The target is an HPr family phosphocarrier protein from a Gammaproteobacteria bacterium.

Target sequence: MREFDFKVHHRHGLHARPAAHVVAMTSEFDSRVRVIYNNQEVDGKSILGLLSLAAPHGACVRVKVDGPDERQVQARLLALFDHTNQEFIPSDTNE

Starting binder sequence: SREAIKRIYQRVFSEIDKEMNKEIIAALRIQEKLLAAIKDKPGAEEARKKLLEKYDKQIEKIIKKYIKKFIEKLKKEIEEELRQ

Folding the sequences together gives this model.
């Protein structure tokens, strides 16, 4: 099992578009993905689950990944939430 | 009755979430293919920005549609439960 944190850099938080990208990626893998914020735990393969966290910009979110491809999921999630990822964090006036 | 309402909520949530996830993943896959098709062409950066904006709106529309379906289905089934 892998457990790690990521920071929400998207200016609107873990909202529709970032949640959709997370689920599109996590759904490619067999590992179970749990995402935790503010004592609420949701399925990282559920868009409605992720949206219900209401994690704002700057939130530190805990992730637990357990399964045969857990190292790959961790690497992919950390890359997705990297503050320099232009496809995930769209370029606009607020950077 | 209270437990029945909780079970209705959980079931409707799961059903709508599965349908929405499937449609969104399919949309993202198509969007990735179209973005790849314009890579390396003159003017690709401007075209890519316009497509990404369009694609963000498409994802928002899908989510709004399924949230509406969730609320409507939830209301309908709870009303039927309360008639007992």
């Amino acid at each position: 099992m892998r457990e790690f944190d990521f920071k929400v850099h998207h200016r609107h938080g873990l909202h529709a578009r970032p949640a959709a990208h997370v689920v599109a990626m996590t759904s490619e893998f067999d590992s179970r993905v749990r995402v935790i914020y503010n004592n609420q735990e949701v399925d990282g393969k559920s868009i409605l689950g992720l949206l219900s966290l209401a994690a704002p910009h700057g939130a530190c979110v805990r992730v637990k990944v357990d399964g045969p491809d857990e190292r790959q999921v961790q690497a992919r999630l950390l890359a997705l939430f990297d503050h320099t990822n232009q496809e995930f964090i769209p370029s606009d006036t607020n950077e | 009755s209270r437990e029945a309402i909780k079970r209705i909520y959980q079931r409707v949530f799961s059903e709508i979430d599965k349908e929405m996830n499937k449609e969104i993943i399919a949309a993202l896959r198509i969007q990735e293919k179209l973005l790849a098709a314009i890579k390396d062409k003159p003017g690709a950066e401007e075209a890519r920005k316009k497509l990404l904006e369009k694609y963000d709106k498409q994802i928002e529309k899908i989510i709004k549609k399924y949230i509406k379906k969730f609320i409507e289905k939830l209301k309908k089934e709870i009303e039927e439960e309360l008639r007992q």

Every structure and effect on binding described here is a computed estimate, plausible but never measured.

The first trial introduced D17E, M20Y, L28E and R48E into the starting binder and was far inferior by the score. Binder D17 had hydrogen-bonded to target S46 and the backbone of I47 and L48, while binder M20 and L28 had supplied nonpolar packing. The variant could not be placed reliably on the target, so no single mutation could be blamed. The starting design remained the running best.

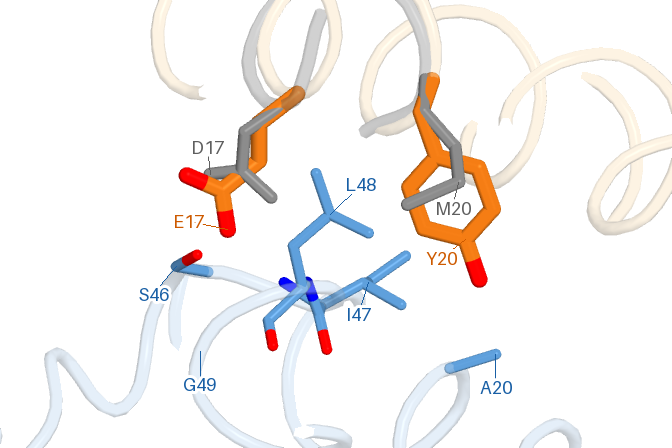
D17E and M20Y, laid onto the earlier design's pose near target S46, I47 and L48, with old side chains gray, new ones orange and target residues blue. Dashes in these pictures mark polar contacts in a single prediction; only those that persist from model to model count as bonds in the text.

Trial 2 tested D17V, N21W, I24V and R48H, for a predicted loss. The tryptophan spread over target A20, V23, A24 and I47, but gave up the asparagine's hydrogen bonds to the target backbone. Valine at binder position 17 could make no side-chain hydrogen bonds and only grazed target L48. Extra packing apparently did not repay the lost polar contacts.

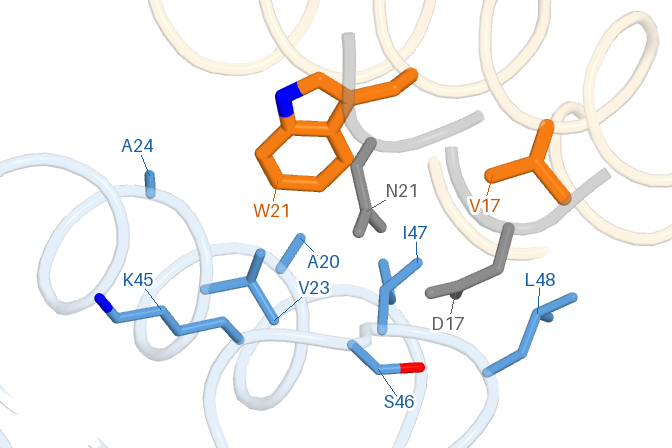
N21W and D17V beside target A20, V23, A24, S46, I47 and L48.

In trial 3, D17Q, L28M, R29H and I59L proved inferior by the score. Glutamine kept the hydrogen bond to target S46 but lost those to the backbone, which may have outweighed the new packing of binder L59 against target R17 and A20.

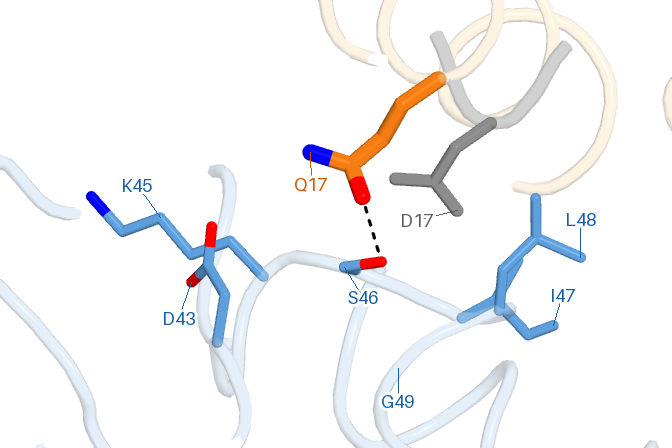
D17Q beside target S46, I47 and L48.

Trial 4 paired I24L with L28Q and brought a predicted loss. Binder L24 still lay against target A20 and I47, but Q28 left target A20 and H21 for A24 and F88, and the binder shifted. A polar amide probably suited that patch less well than leucine had.

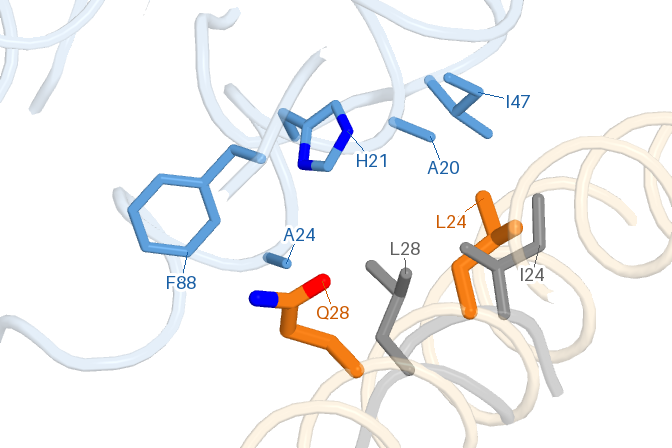
L28Q and I24L with target A20, H21, A24, I47 and F88.

The fifth trial, F13L, M20S, I24M and L52I, left the score essentially unchanged and was not kept. Leucine took over the phenylalanine's contact with target L48, while binder positions 20 and 24 lost most of their hold on target I47. A new salt bridge from binder E32 to target R17, and packing of binder F70 on target L48, may have compensated.

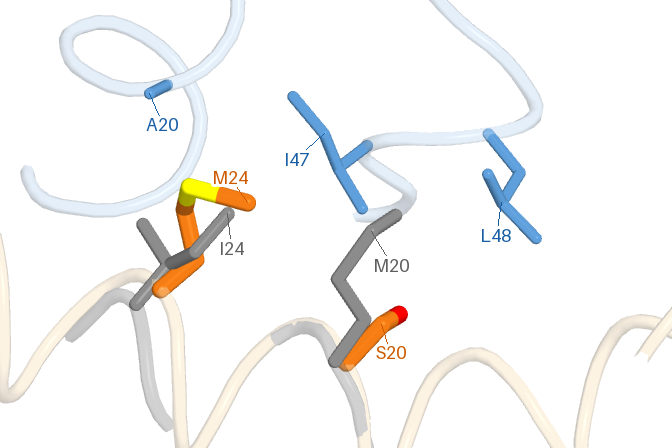
I24M and M20S near target A20, I47 and L48.

Trial 6 combined N21K and L52R. It gave a large predicted gain and became the running best. The lysine retained a hydrogen bond to the backbone of target K45 and packed against V23 instead of I47; its long hydrocarbon stem and charged tip suit such a mixed site. Binder R52 made no lasting contact. This pointed toward K21, although neither mutation was tested alone and the contacts hardly explained so large a change.

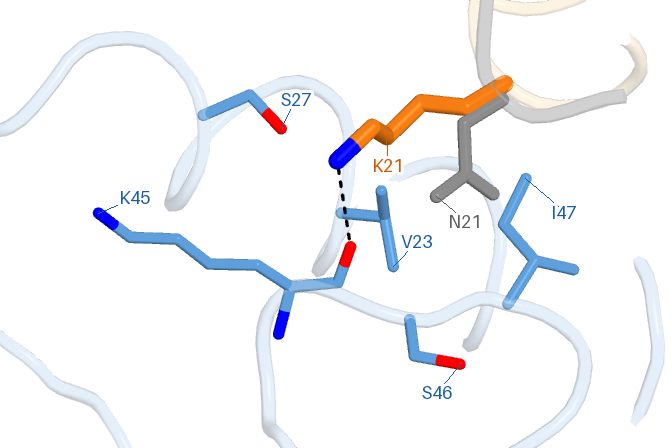
N21K among target V23, S27, K45 and I47.

Trial 7 added F13H, Q31E, L51I and E53K, and the result was superior by the score. Binder Q31 had lacked a stable partner, whereas the negatively charged E31 formed a salt bridge with target R17, a plausible source of the improvement. Histidine preserved the ring contact with target L48. Binder R52 also gained a backbone hydrogen bond with target R17, and binder I59 reached target A16. All four mutations entered the running best.

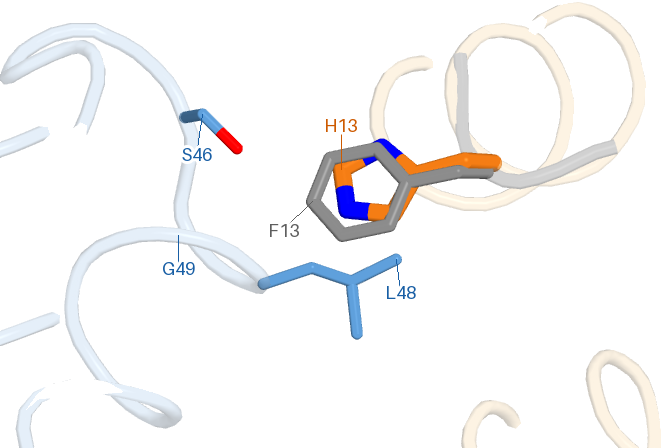
F13H next to target S46, L48 and G49.

With I16V and I24V, trial 8 was about level by the score, and the running best stood. Each valine was one carbon smaller than the isoleucine it replaced, yet binder V16 still met target L48, and V24 still met target A20 and I47.

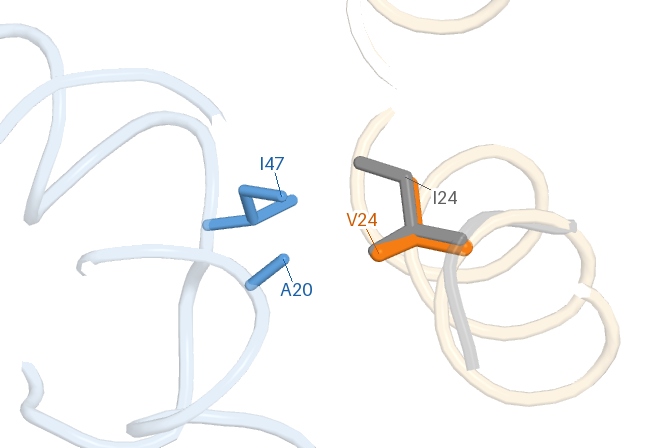
I24V facing target A20 and I47.

Trial 9 made D17Q and K49R, and a predicted loss followed. This time glutamine bonded to the backbone of target I47, but not to S46 or the backbone of L48. Binder position 49 only brushed the target with either side chain, so the incomplete hydrogen bonding at position 17 was the likelier cause.

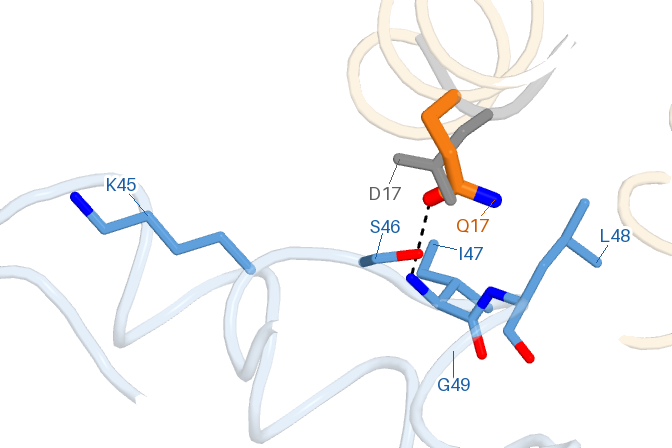
D17Q alongside target K45, S46, I47 and L48.

The tenth trial, D17E, K49G, Y55F and E60G, was inferior by the score. Glutamate preserved the charge and the bonds to target S46 and I47, but lost the bond to the L48 backbone. Binder H13 and I16 also came away from target L48. The extra methylene may have spoiled the fit, though two glycines could also have destabilized the binder's second helix.

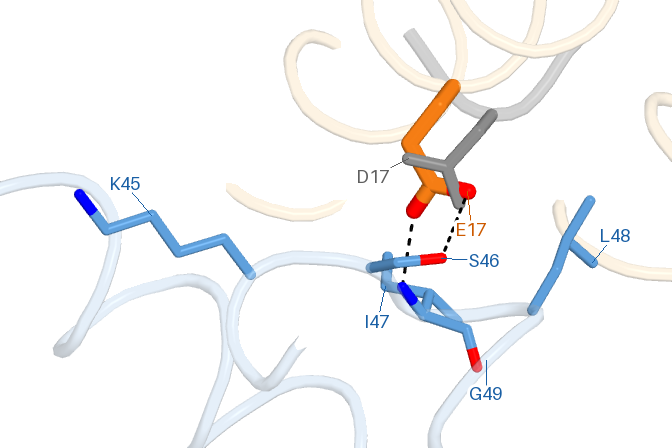
D17E with target S46, I47 and L48.

Trial 11 tried K21L, E31D, K49R and E60L, at a large predicted loss. Leucine packed against target V23 and I47 but could not hydrogen-bond to the K45 backbone. Aspartate at binder position 31, presumably too short, dropped the salt bridge to target R17, and binder R52 and I59 lost their contacts with that arginine too. Polar contacts had thus disappeared at two separate sites.

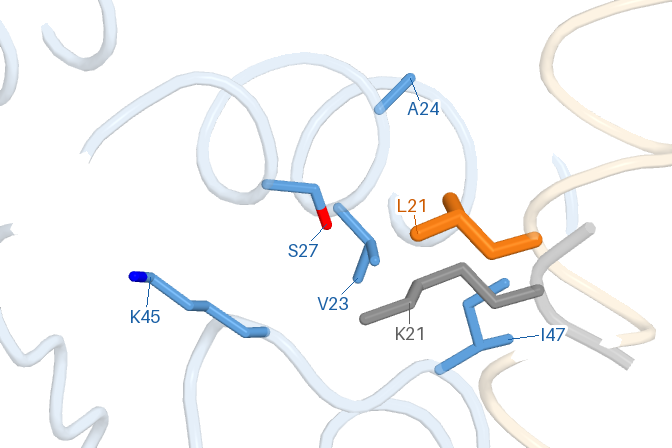
K21L near target V23, K45 and I47.

In trial 12, I24V, D40G, I59L and I63V yielded a predicted gain and were carried into the running best. Binder V24 kept target A20 but released I47, L59 kept target R17 but released A16, and V63 still covered target A16 and L51. Binder G40 lay in a loop with no lasting target contact, where glycine might have eased the turn. The contacts themselves did not account for the gain.

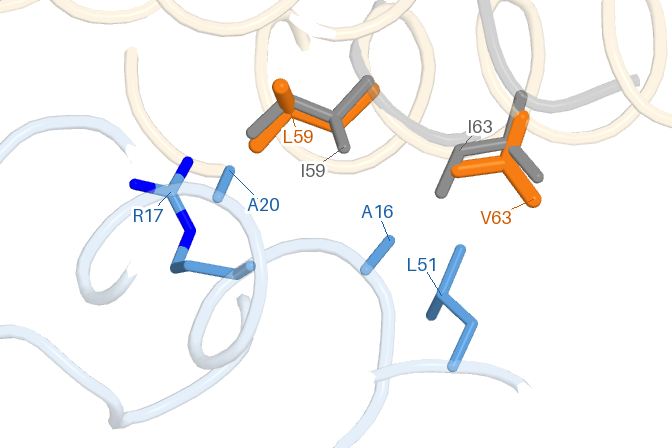
I59L and I63V opposite target A16, R17, A20 and L51.

Trial 13 introduced D17L, M20Y, K53S and D56M and was far inferior by the score. No dependable binding arrangement emerged. The mutations removed both the aspartate that bonded to the target's S46–L48 segment and the one that paired with target R17. As in the first trial, tyrosine at binder position 20 may also have been too bulky.

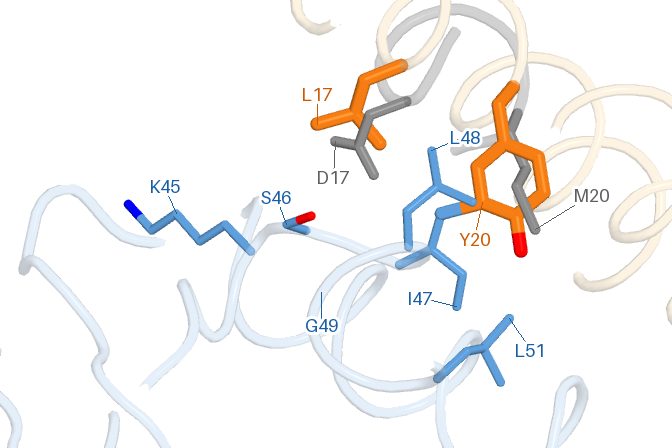
D17L and M20Y by target S46, I47, L48 and L51.

A predicted loss came from R52Y, K53L, D56V and V63W in trial 14. Tyrosine packed against target R17, P90 and T93, relieving the closeness of two positive charges but giving up binder R52's salt bridge to target E87. Binder V56 lost the aspartate's bonds to target R17 and S91, and W63 kept target L51 but not A16. Nonpolar contact seemed a poor substitute for charge pairing here.

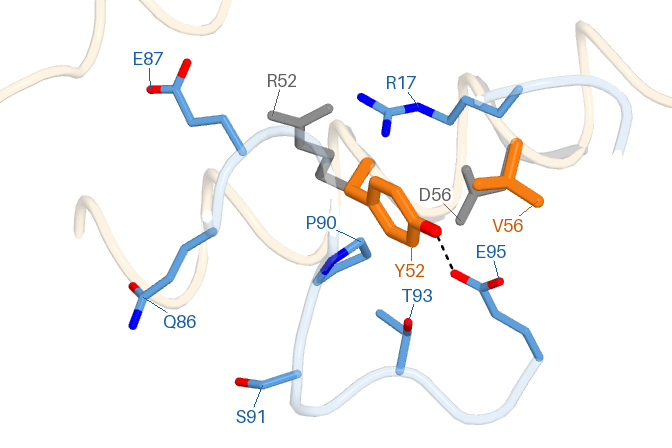
R52Y and D56V with target R17, E87, P90, S91 and T93.

Trial 15, with L28S, E31A, E60M and I67V, was far inferior by the score. The small serine abandoned target A20 and H21, alanine removed a salt bridge to target R17, and methionine traded a hydrogen bond to target H15 for packing on A16. The binder moved, as it had with L28Q, suggesting that L28 helped to seat it.

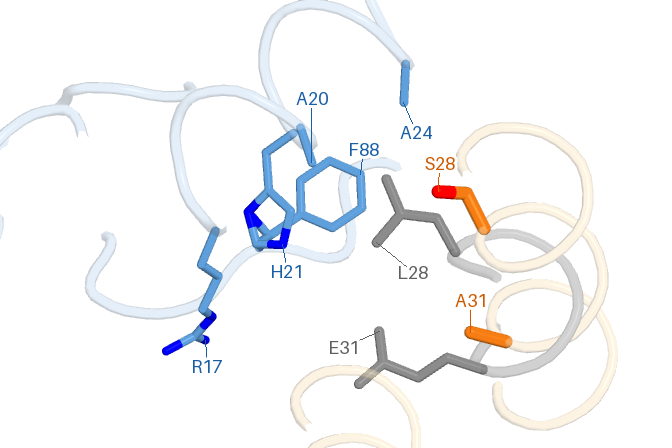
L28S and E31A near target R17, A20, H21 and A24.

Trial 16 tested D17S, K53V, Y55F and D56Y, and the predicted loss was large. Serine kept the hydrogen bonds to target S46, I47 and L48, so those bonds alone did not secure a good result. Binder Y56 lost the links to target R17 and S91, and binder F55 offered only packing against that arginine. The missing negative charge at either position 17 or 56 could have been responsible.

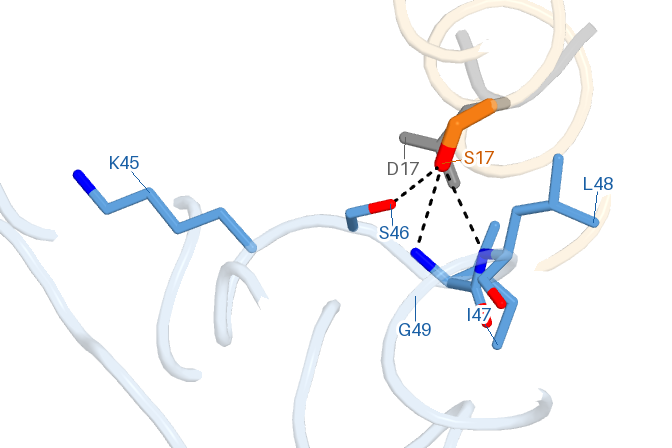
D17S beside target S46, I47 and L48.

The best design overall came from trial 12. It carried F13H, N21K, I24V, Q31E, L51I, L52R, E53K, D40G, I59L and I63V, had a confidently predicted interface, and was far superior to the start by the score.

Final binder sequence: SREAIKRIYQRVHSEIDKEMKKEVIAALRIEEKLLAAIKGKPGAEEARKKIRKKYDKQLEKIVKKYIKKFIEKLKKEIEEELRQ

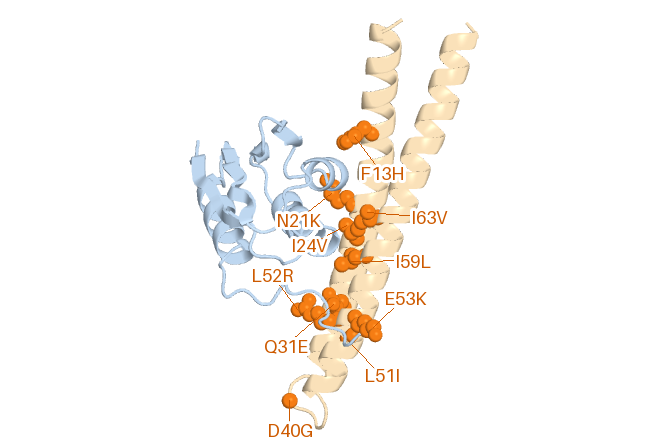
The final complex, with the target pale blue, the binder pale orange and side chains that differ from the start as orange spheres.

For this target, the predictions favored aspartate at binder position 17, where a short, charged side chain bonded to target S46 and the backbone of I47 and L48. Every variant that replaced it fared worse, though always with other mutations present. They also favored lysine at binder position 21, bridging target V23 and the K45 backbone, and acidic E31 and D56 around target R17. Binder R52 and E60 added polar links to target E87 and H15.

Moderately sized side chains were favored for packing: binder H13, I16 and M20 over target L48, V24 and L28 over target A20, L59 against target R17, and V63 over target A16 and L51. Binder positions 13, 16 and 24 tolerated some variation. The changes to avoid, as far as these combined mutations showed, were tyrosine at binder position 20, polar replacements for L28, shortening E31, and exchanging the interface's hydrogen bonds and salt bridges for hydrophobic bulk.